Side-chain replacements in a nanobody designed against a PIN domain-containing protein

The target is a PIN domain-containing protein from unclassified Euryarchaeota.

Target sequence: MVKLFVDANTLVSGLVFEGNERLLLDFARLGVCELVINEYVREEVREVLSRPHLGLSERERGGAMALLARCVTILEDPPAEAVGAARGRLPDKDDVPVLVGFERSGCDFLVTGDRDIREHVPKAITTRAALRRVLSDIESG

Starting nanobody, numbered sequentially along the chain: QVQLVESGGGLVQAGGSLRLSCAASGFTIEDYIMAWYRQAPGKEREWVAAIDAGSGSTKYADSVKGRFTISRDNAKNTVYLQMNSLKPEDTAVYYCYVNSRREYWGQGTQVTVSA

A model of the two together, with the target as the first chain:
Amino acid sequence: MVKLFVDANTLVSGLVFEGNERLLLDFARLGVCELVINEYVREEVREVLSRPHLGLSERERGGAMALLARCVTILEDPPAEAVGAARGRLPDKDDVPVLVGFERSGCDFLVTGDRDIREHVPKAITTRAALRRVLSDIESG
Amino acid sequence: QVQLVESGGGLVQAGGSLRLSCAASGFTIEDYIMAWYRQAPGKEREWVAAIDAGSGSTKYADSVKGRFTISRDNAKNTVYLQMNSLKPEDTAVYYCYVNSRREYWGQGTQVTVSA
Repeated sequence: MVKLFVDANTLVSGLVFEGNERLLLDFARLGVCELVINEYVREEVREVLSRPHLGLSERERGGAMALLARCVTILEDPPAEAVGAARGRLPDKDDVPVLVGFERSGCDFLVTGDRDIREHVPKAITTRAALRRVLSDIESG
Repeated sequence: QVQLVESGGGLVQAGGSLRLSCAASGFTIEDYIMAWYRQAPGKEREWVAAIDAGSGSTKYADSVKGRFTISRDNAKNTVYLQMNSLKPEDTAVYYCYVNSRREYWGQGTQVTVSA
């Protein structure tokens, strides 16, 4: 079973819009793949959903967070020391907890739409690439 | 550096149409959720529409649904808002928005709809 660490923007896309990210969440909810995040990513999703740019009511935000909880495994954040030691590996310091979390998670891939992360992290892939790997795994299973 | 530059605003009669453009630089628009907001005088800024990363699925505020269309041209790194059947209550400054690594707003473009 494919095990994927997922960034916040990918989760927000799946929770709010129809598309490949929603399909990935559906696969996880049905037990076809495993999606993994840490507390840092979960809080980032909560914060982004609270912003008015998505047009969500309080009830819709609550529903989205409940759906997220049904789709993902949530790990503890990495120690601050580990995040600090990895500072500089990515242009944006706020992406470092996601990277370190992924590296410590035992996941096969990091799913992100962020081009800068994908350019610096060999196992970072798009949602479309993640779906292809999940589908390939099902077929060979 | 991330920049968003809106254009296409102006004065139009009720029932008319305008197309707004948001030219983006410093990032690839396909990688992030992009949105339009508006702010009428004396009111808080309100969300109008959003377009998802990747597939480009869209979502609209109820007040504009069926009249406005958000779209993008990835080759031009530009997001559009086609506004049809305009009403006086659509009068506002319209802002382009992205949350890539942090929030970025354009400077806005004025849309005025006369009765």

All structures and effects on binding are computed estimates that have not been tested experimentally.

Step 1 puts isoleucine in place of Asp52, in CDR2 of the binder. In this variant, the predicted hold on the target is far weaker. The aspartate hydrogen-bonds to target Ser13 and lies against Ser13 and Phe17, although its charge is close to that of target Glu21. Isoleucine removes the like charge but cannot form the hydrogen bond, and no reliable binding arrangement emerges. The position may therefore need a polar group. The starting design remains the reference.

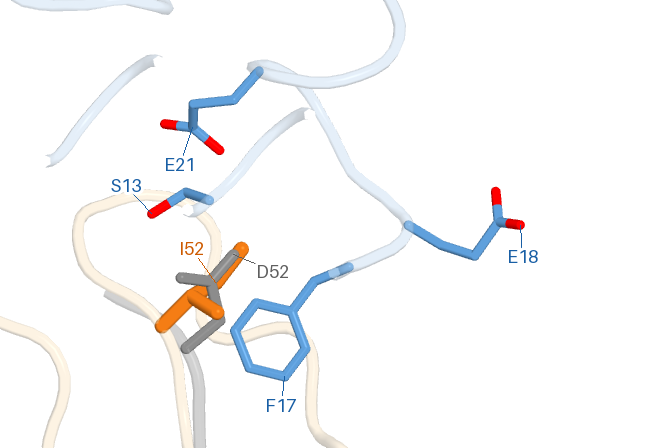
Isoleucine (new side chain, orange) in place of Asp52 (old side chain, gray), with target Ser13, Phe17, Glu18 and Glu21 in blue. Dashes in these pictures mark polar contacts in a single prediction; some don't hold up in repeat predictions, and the text doesn't count them.

Step 2 combines asparagine in place of Asp31 (CDR1) with lysine in place of Ala53 (CDR2). With both, binding would probably be improved. Position 31 trades a salt bridge with target Arg115 for contact with target Gly113 and Asp114. Ala53 has no consistent partner, whereas the lysine reaches target Asn9 and Ser13 and forms a salt bridge with Glu21. Removing an acid and adding a base plausibly suits these acidic neighbors, though the two contributions cannot be separated. This variant becomes the reference.

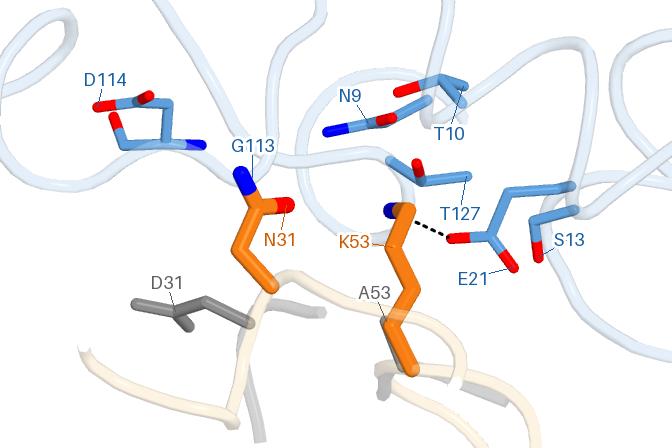
Asparagine in place of Asp31 and lysine in place of Ala53, with target Asn9, Ser13, Glu21, Gly113 and Asp114.

Step 3 introduces threonine in place of Asn31 and aspartate in place of Asn99 (CDR3). The pair appears to improve modeled binding. Thr31 gives up contact with target Asp114 but hydrogen-bonds to the backbone of Gly113. Asp99 loses the asparagine's contact with target Val48, keeps a hydrogen bond to His53 and turns a hydrogen bond with Arg51 into a salt bridge. Framework Tyr37 of the binder also gains a hydrogen bond to the side chain of target His53. Either replacement could account for the gain, and both pass into the new reference.

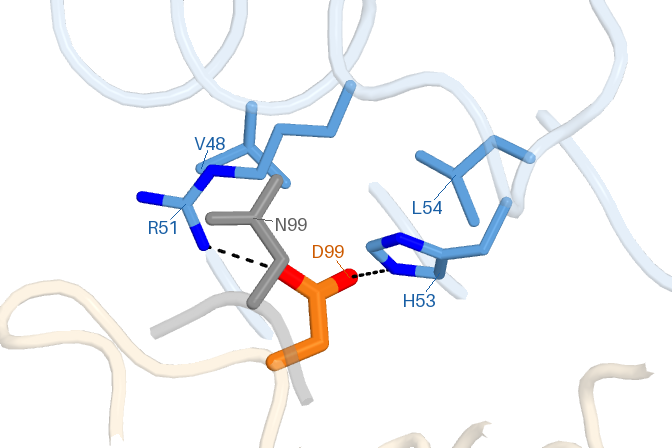
Aspartate in place of Asn99, with target Val48, Arg51, His53 and Leu54.

Step 4 places phenylalanine in place of Asp52. In silico, affinity falls far below that of the reference. The ring rests on target Phe17 and Leu54, a reasonable hydrophobic match, but it cannot hydrogen-bond to Ser13. The binder shifts on the target, and its Thr31 comes away from target Gly113. As with isoleucine, a nonpolar side chain seems a poor substitute for the small polar one.

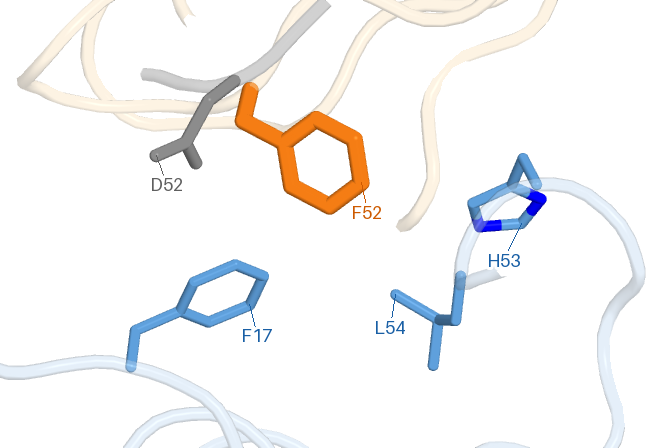
Phenylalanine in place of Asp52, with the old binder laid onto the new pose and target Phe17, His53 and Leu54 drawn.

Step 5 pairs leucine in place of Ile33 (CDR1) with glycine in place of Ser57 (CDR2). This variant's computed hold on the target is much weaker. Leu33 still meets target Phe17 but exchanges Leu54 for His53. Gly57 only grazes Phe17 and lacks the serine's hydrogen bond to the backbone of target Glu18. The fit around Phe17 may suffer from either replacement or from both.

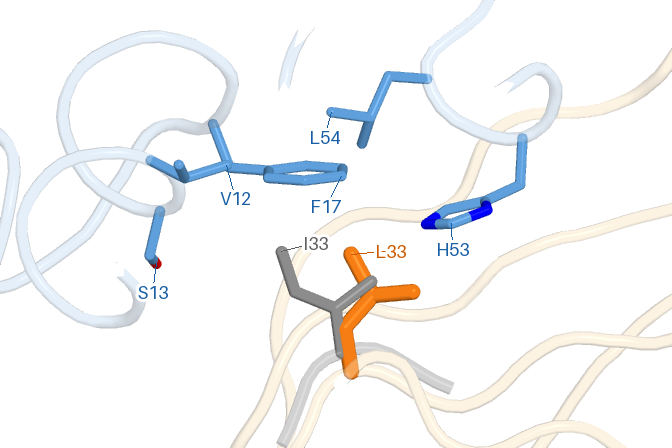
Leucine in place of Ile33, with target Phe17, His53 and Leu54.

Step 6 tests glycine in place of Asp99. If this replacement were made, binding would probably be about the same. The salt bridge with target Arg51 and the hydrogen bond to His53 disappear, leaving only faint contact. Elsewhere, binder Arg101 gains a salt bridge with target Asp92, and binder Trp47 gains contact with target Leu54. These may compensate, and the charge at position 99 seems dispensable. The reference keeps Asp99.

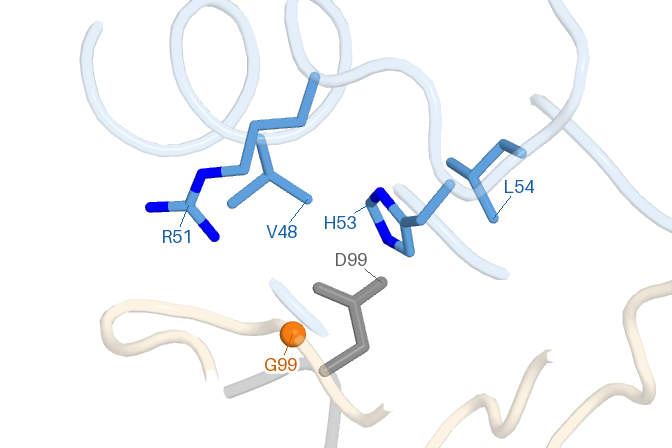
Glycine in place of Asp99, with target Val48, Arg51, His53 and Leu54.

Step 7 uses phenylalanine in place of Ile33 and tyrosine in place of Asp52. Together they appear to impair predicted binding severely. Both original residues lie against target Phe17, and with two aromatic rings there the binder finds no dependable position. Crowding is a plausible cause, consistent with step 4, but neither replacement is isolated.

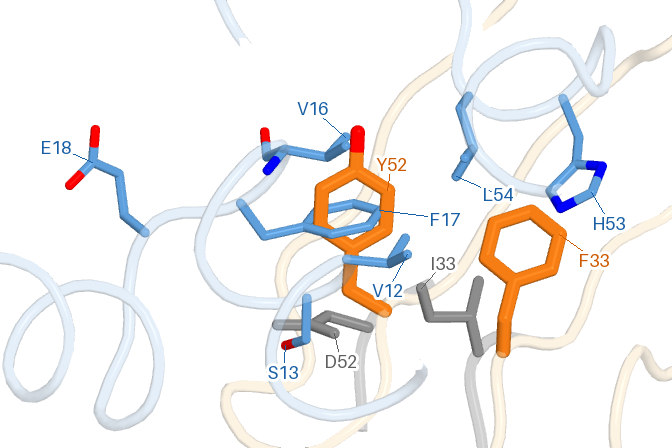
Phenylalanine in place of Ile33 and tyrosine in place of Asp52, laid onto the earlier design's pose, with target Ser13, Phe17 and Leu54.

Step 8 combines asparagine in place of Asp52 with proline in place of Lys53. Computed affinity declines sharply relative to the reference. Both original residues contact target Ser13, but the variant's placement is too uncertain for new contacts to be read. Asparagine retains the size and polarity of aspartate, while proline removes a positive charge and restricts the backbone. Proline is thus the likelier cause, although this pair alone cannot show it.

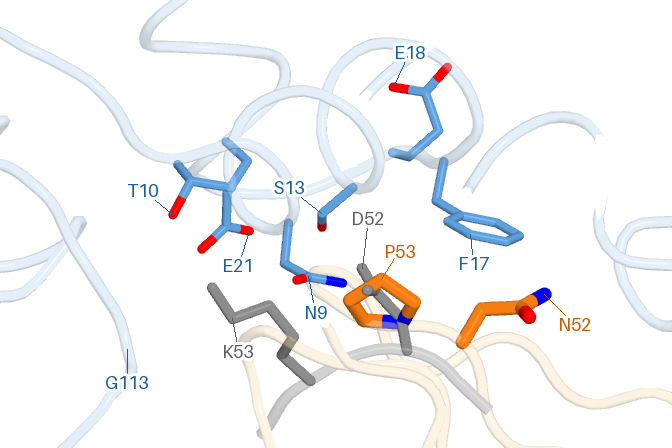
Asparagine in place of Asp52 and proline in place of Lys53, with target Ser13, Phe17, Glu18 and Glu21.

Step 9 introduces proline in place of Lys53 and leucine in place of Asp99. The variant's hold on the target is predicted to be far weaker, and again no trustworthy complex forms. Proline may distort CDR2 beside target Ser13. Leucine offers no polar group to target Arg51 or His53 and, unlike glycine, takes up room between them. Either could be responsible.

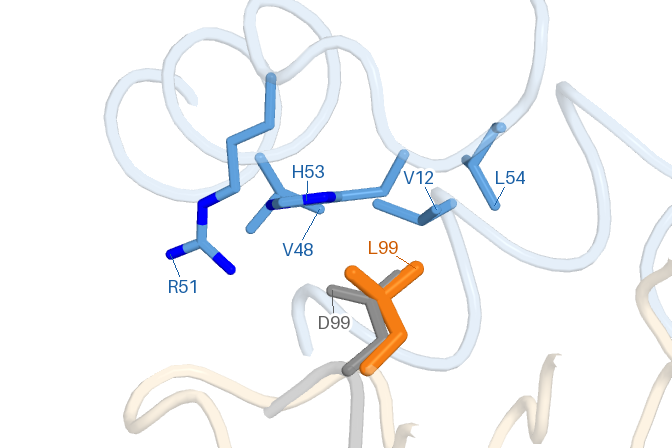
Leucine in place of Asp99, with target Val48, Arg51, His53 and Leu54.

Step 10 makes two CDR3 replacements, asparagine in place of Ser100 and histidine in place of Arg101. With these, binding would probably be badly compromised. Position 100 loses the hydrogen bond from its backbone to target Arg51. Arg101 forms salt bridges with target Glu44 and Asp95 and a hydrogen bond to the backbone of Asp94. The shorter, largely neutral histidine stays in this acidic patch, but the salt bridges become hydrogen bonds. Both losses may contribute.

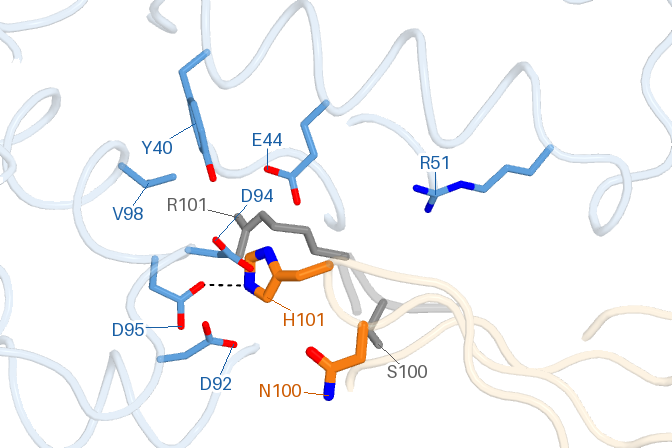
Asparagine in place of Ser100 and histidine in place of Arg101, with target Glu44, Arg51, Asp94 and Asp95.

Step 11 puts isoleucine in place of Asp99. This replacement appears to impair modeled binding greatly. The side chain contacts target Leu54 instead of Arg51 and His53, and binder Ala35 and Tyr37 lose interactions with target His53. Glycine also gives up these interactions without a clear penalty, so their loss is an insufficient explanation. More likely, a branched nonpolar side chain is poorly accommodated in this polar spot.

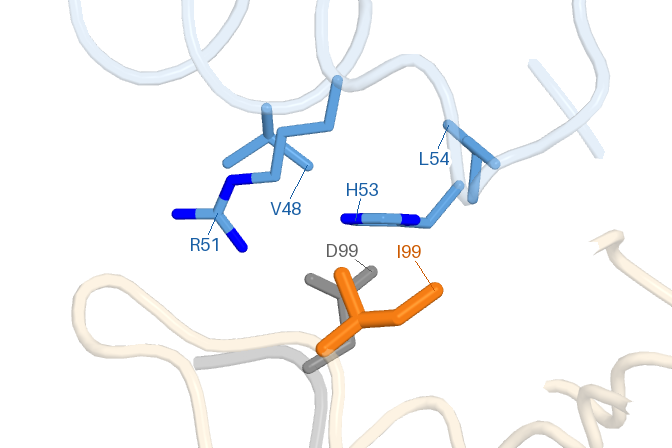
Isoleucine in place of Asp99, with target Arg51, His53 and Leu54.

Step 12 tests asparagine in place of Asp52 on its own. In silico, affinity improves over the reference. The amide keeps the hydrogen bond to target Ser13 and the contact with Phe17, and it adds a hydrogen bond to the backbone of Glu18. It also removes the negative charge near target Glu21. These gains presumably outweigh the loss of contact between binder Ser57 and target Phe17. The result points to proline as the problem in step 8, and this variant becomes the reference.

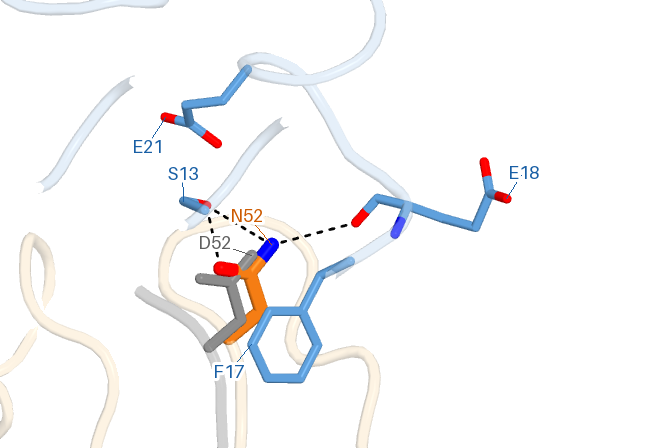
Asparagine in place of Asp52, with target Ser13, Phe17, Glu18 and Glu21.

Step 13 pairs alanine in place of Thr28 (CDR1) with asparagine in place of Arg101. In this variant, the expected hold on the target is far weaker. Thr28 only brushes target Arg115, so alanine has little to lose there. Asn101 hydrogen-bonds to target Asp92 but gives up the arginine's interactions with Glu44, Asp94 and Asp95. Loss of reach and charge at position 101 is the more plausible explanation, though it is not tested alone.

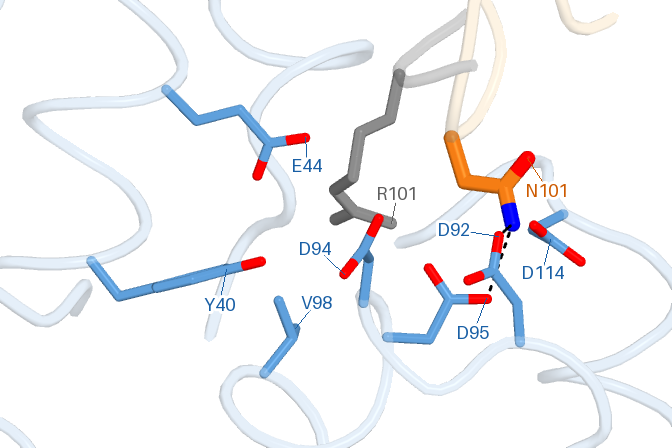
Asparagine in place of Arg101, with target Glu44, Asp92, Asp94 and Asp95.

Step 14 uses proline in place of Ala35 (CDR1) and glycine in place of Ser100. If both were made, binding would probably be much poorer. The direct contacts do not explain this, since Pro35 still touches target His53 and Gly100 keeps the backbone hydrogen bond to target Arg51. Nearby, binder Tyr37, Trp47 and Ala50 lose interactions with target Pro52 and His53. Altered backbone preferences at either position could be disturbing that fit.

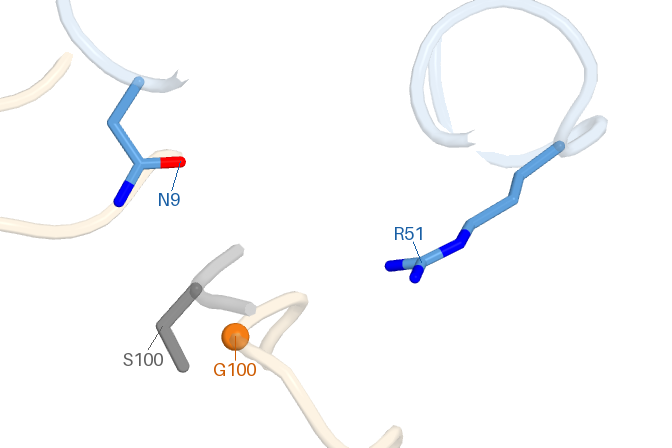
Glycine in place of Ser100, with target Asn9 and Arg51.

Step 15 places alanine in place of Ser100. This alone appears to impair predicted binding severely. The backbone hydrogen bond to target Arg51 is lost, as are the same interactions with Pro52 and His53 as in step 14. Alanine has the same backbone groups as serine, so the effect is probably indirect. The serine hydroxyl may help hold CDR3 in shape.

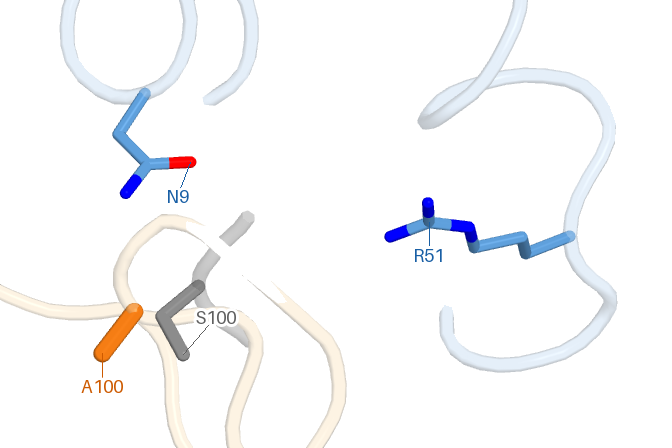
Alanine in place of Ser100, with target Asn9 and Arg51.

Step 16 combines proline in place of Tyr32 (CDR1) with tyrosine in place of Ser100. Computed affinity drops far below that of the reference. Tyr32 makes only light contact with target Asn9 and Asp114, and neither new residue finds a lasting partner. Position 100 again loses its bond to target Arg51, the binder shifts, and its Thr31 leaves target Gly113. Either replacement may reshape its loop.

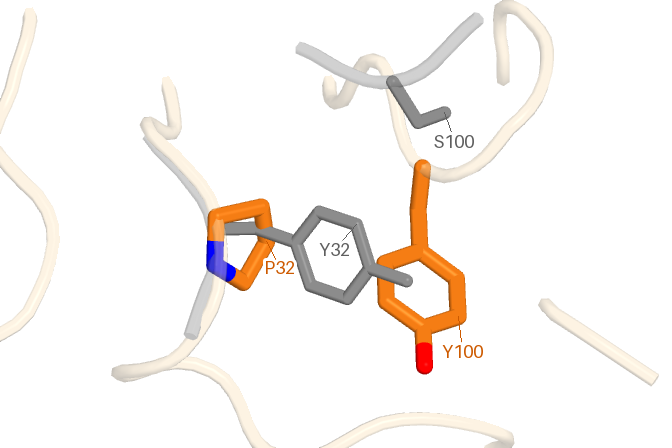
Proline in place of Tyr32 and tyrosine in place of Ser100, with the old binder laid onto the new pose and no target residue close enough to draw.

Step 17 introduces histidine in place of Tyr97 (CDR3) and tyrosine in place of Arg101. The variant's modeled hold on the target is much weaker. Tyr97 hydrogen-bonds to target Arg51 and rests on His53, whereas the shorter histidine scarcely reaches His53. Tyr101 contacts target Glu44 and bonds to Arg51 through its backbone, but it cannot form the arginine's salt bridges. The decline may stem from either position.

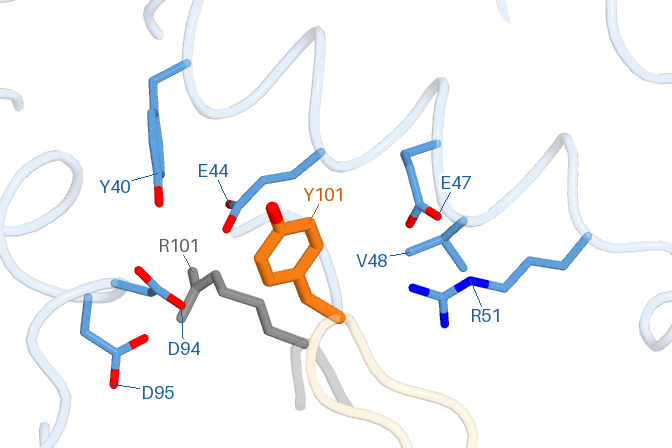
Tyrosine in place of Arg101, with target Glu44, Arg51, Asp94 and Asp95.

Step 18 pairs serine in place of Ala50 (CDR2) with proline in place of Lys53. With these replacements, binding would probably be severely compromised. In the reference, Ala50 touches target His53, and Lys53 lies along target Ser13 and Glu21. The variant has no well-defined bound position, as with every design containing Pro53. That pattern implicates proline, although an effect of the serine cannot be excluded.

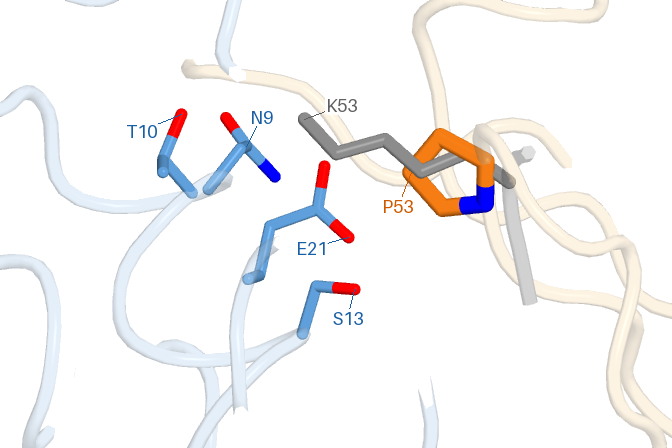
Proline in place of Lys53, with target Asn9, Thr10, Ser13 and Glu21.

The best design is the reference from step 12, which carries Thr31, Asn52, Lys53 and Asp99. It is predicted to bind far better than the starting nanobody, and its interface is modeled with confidence.

Final sequence: QVQLVESGGGLVQAGGSLRLSCAASGFTIETYIMAWYRQAPGKEREWVAAINKGSGSTKYADSVKGRFTISRDNAKNTVYLQMNSLKPEDTAVYYCYVDSRREYWGQGTQVTVSA

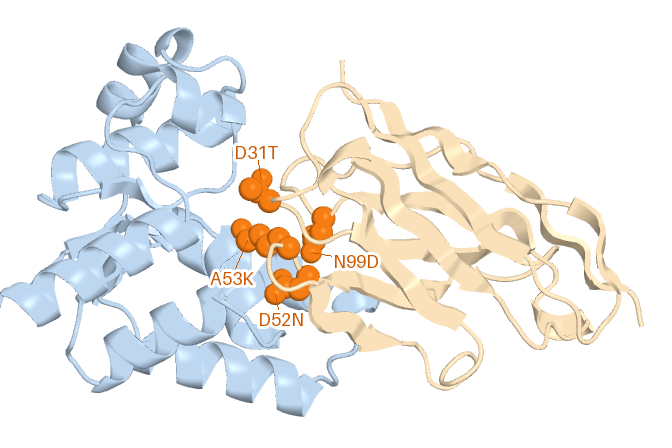
The final complex, with the target in pale blue, the binder in pale orange and the side chains that differ from the start as orange spheres.

The predictions favor a binder that closely surrounds target Arg51, Pro52 and His53. Binder Ala35, Tyr37, Trp47, Ala50 and Tyr97 enclose this segment, while Asp99 and Glu103 pair with target Arg51. Position 99 suits aspartate and tolerates glycine, but branched hydrophobic residues are disfavored. Serine is preferred at position 100, where even alanine is costly. The acidic patch of target Glu44, Asp94 and Asp95 seems to call for the length and positive charge of binder Arg101, although every replacement there comes with a second one.

Around target Ser13, Phe17 and Glu21, the clearest predicted preference is for a small, neutral hydrogen-bonding side chain at binder position 52, met by asparagine. Binder Ile33 and Lys59 cover target Phe17, and binder Ser57 bonds to the backbone of target Glu18. Binder Lys53, beside target Glu21, and Thr31, at target Gly113, also belong to the favored set, though each enters as part of a pair. The models argue against nonpolar or aromatic residues at position 52, proline at position 53, and giving up Ser100 or Arg101.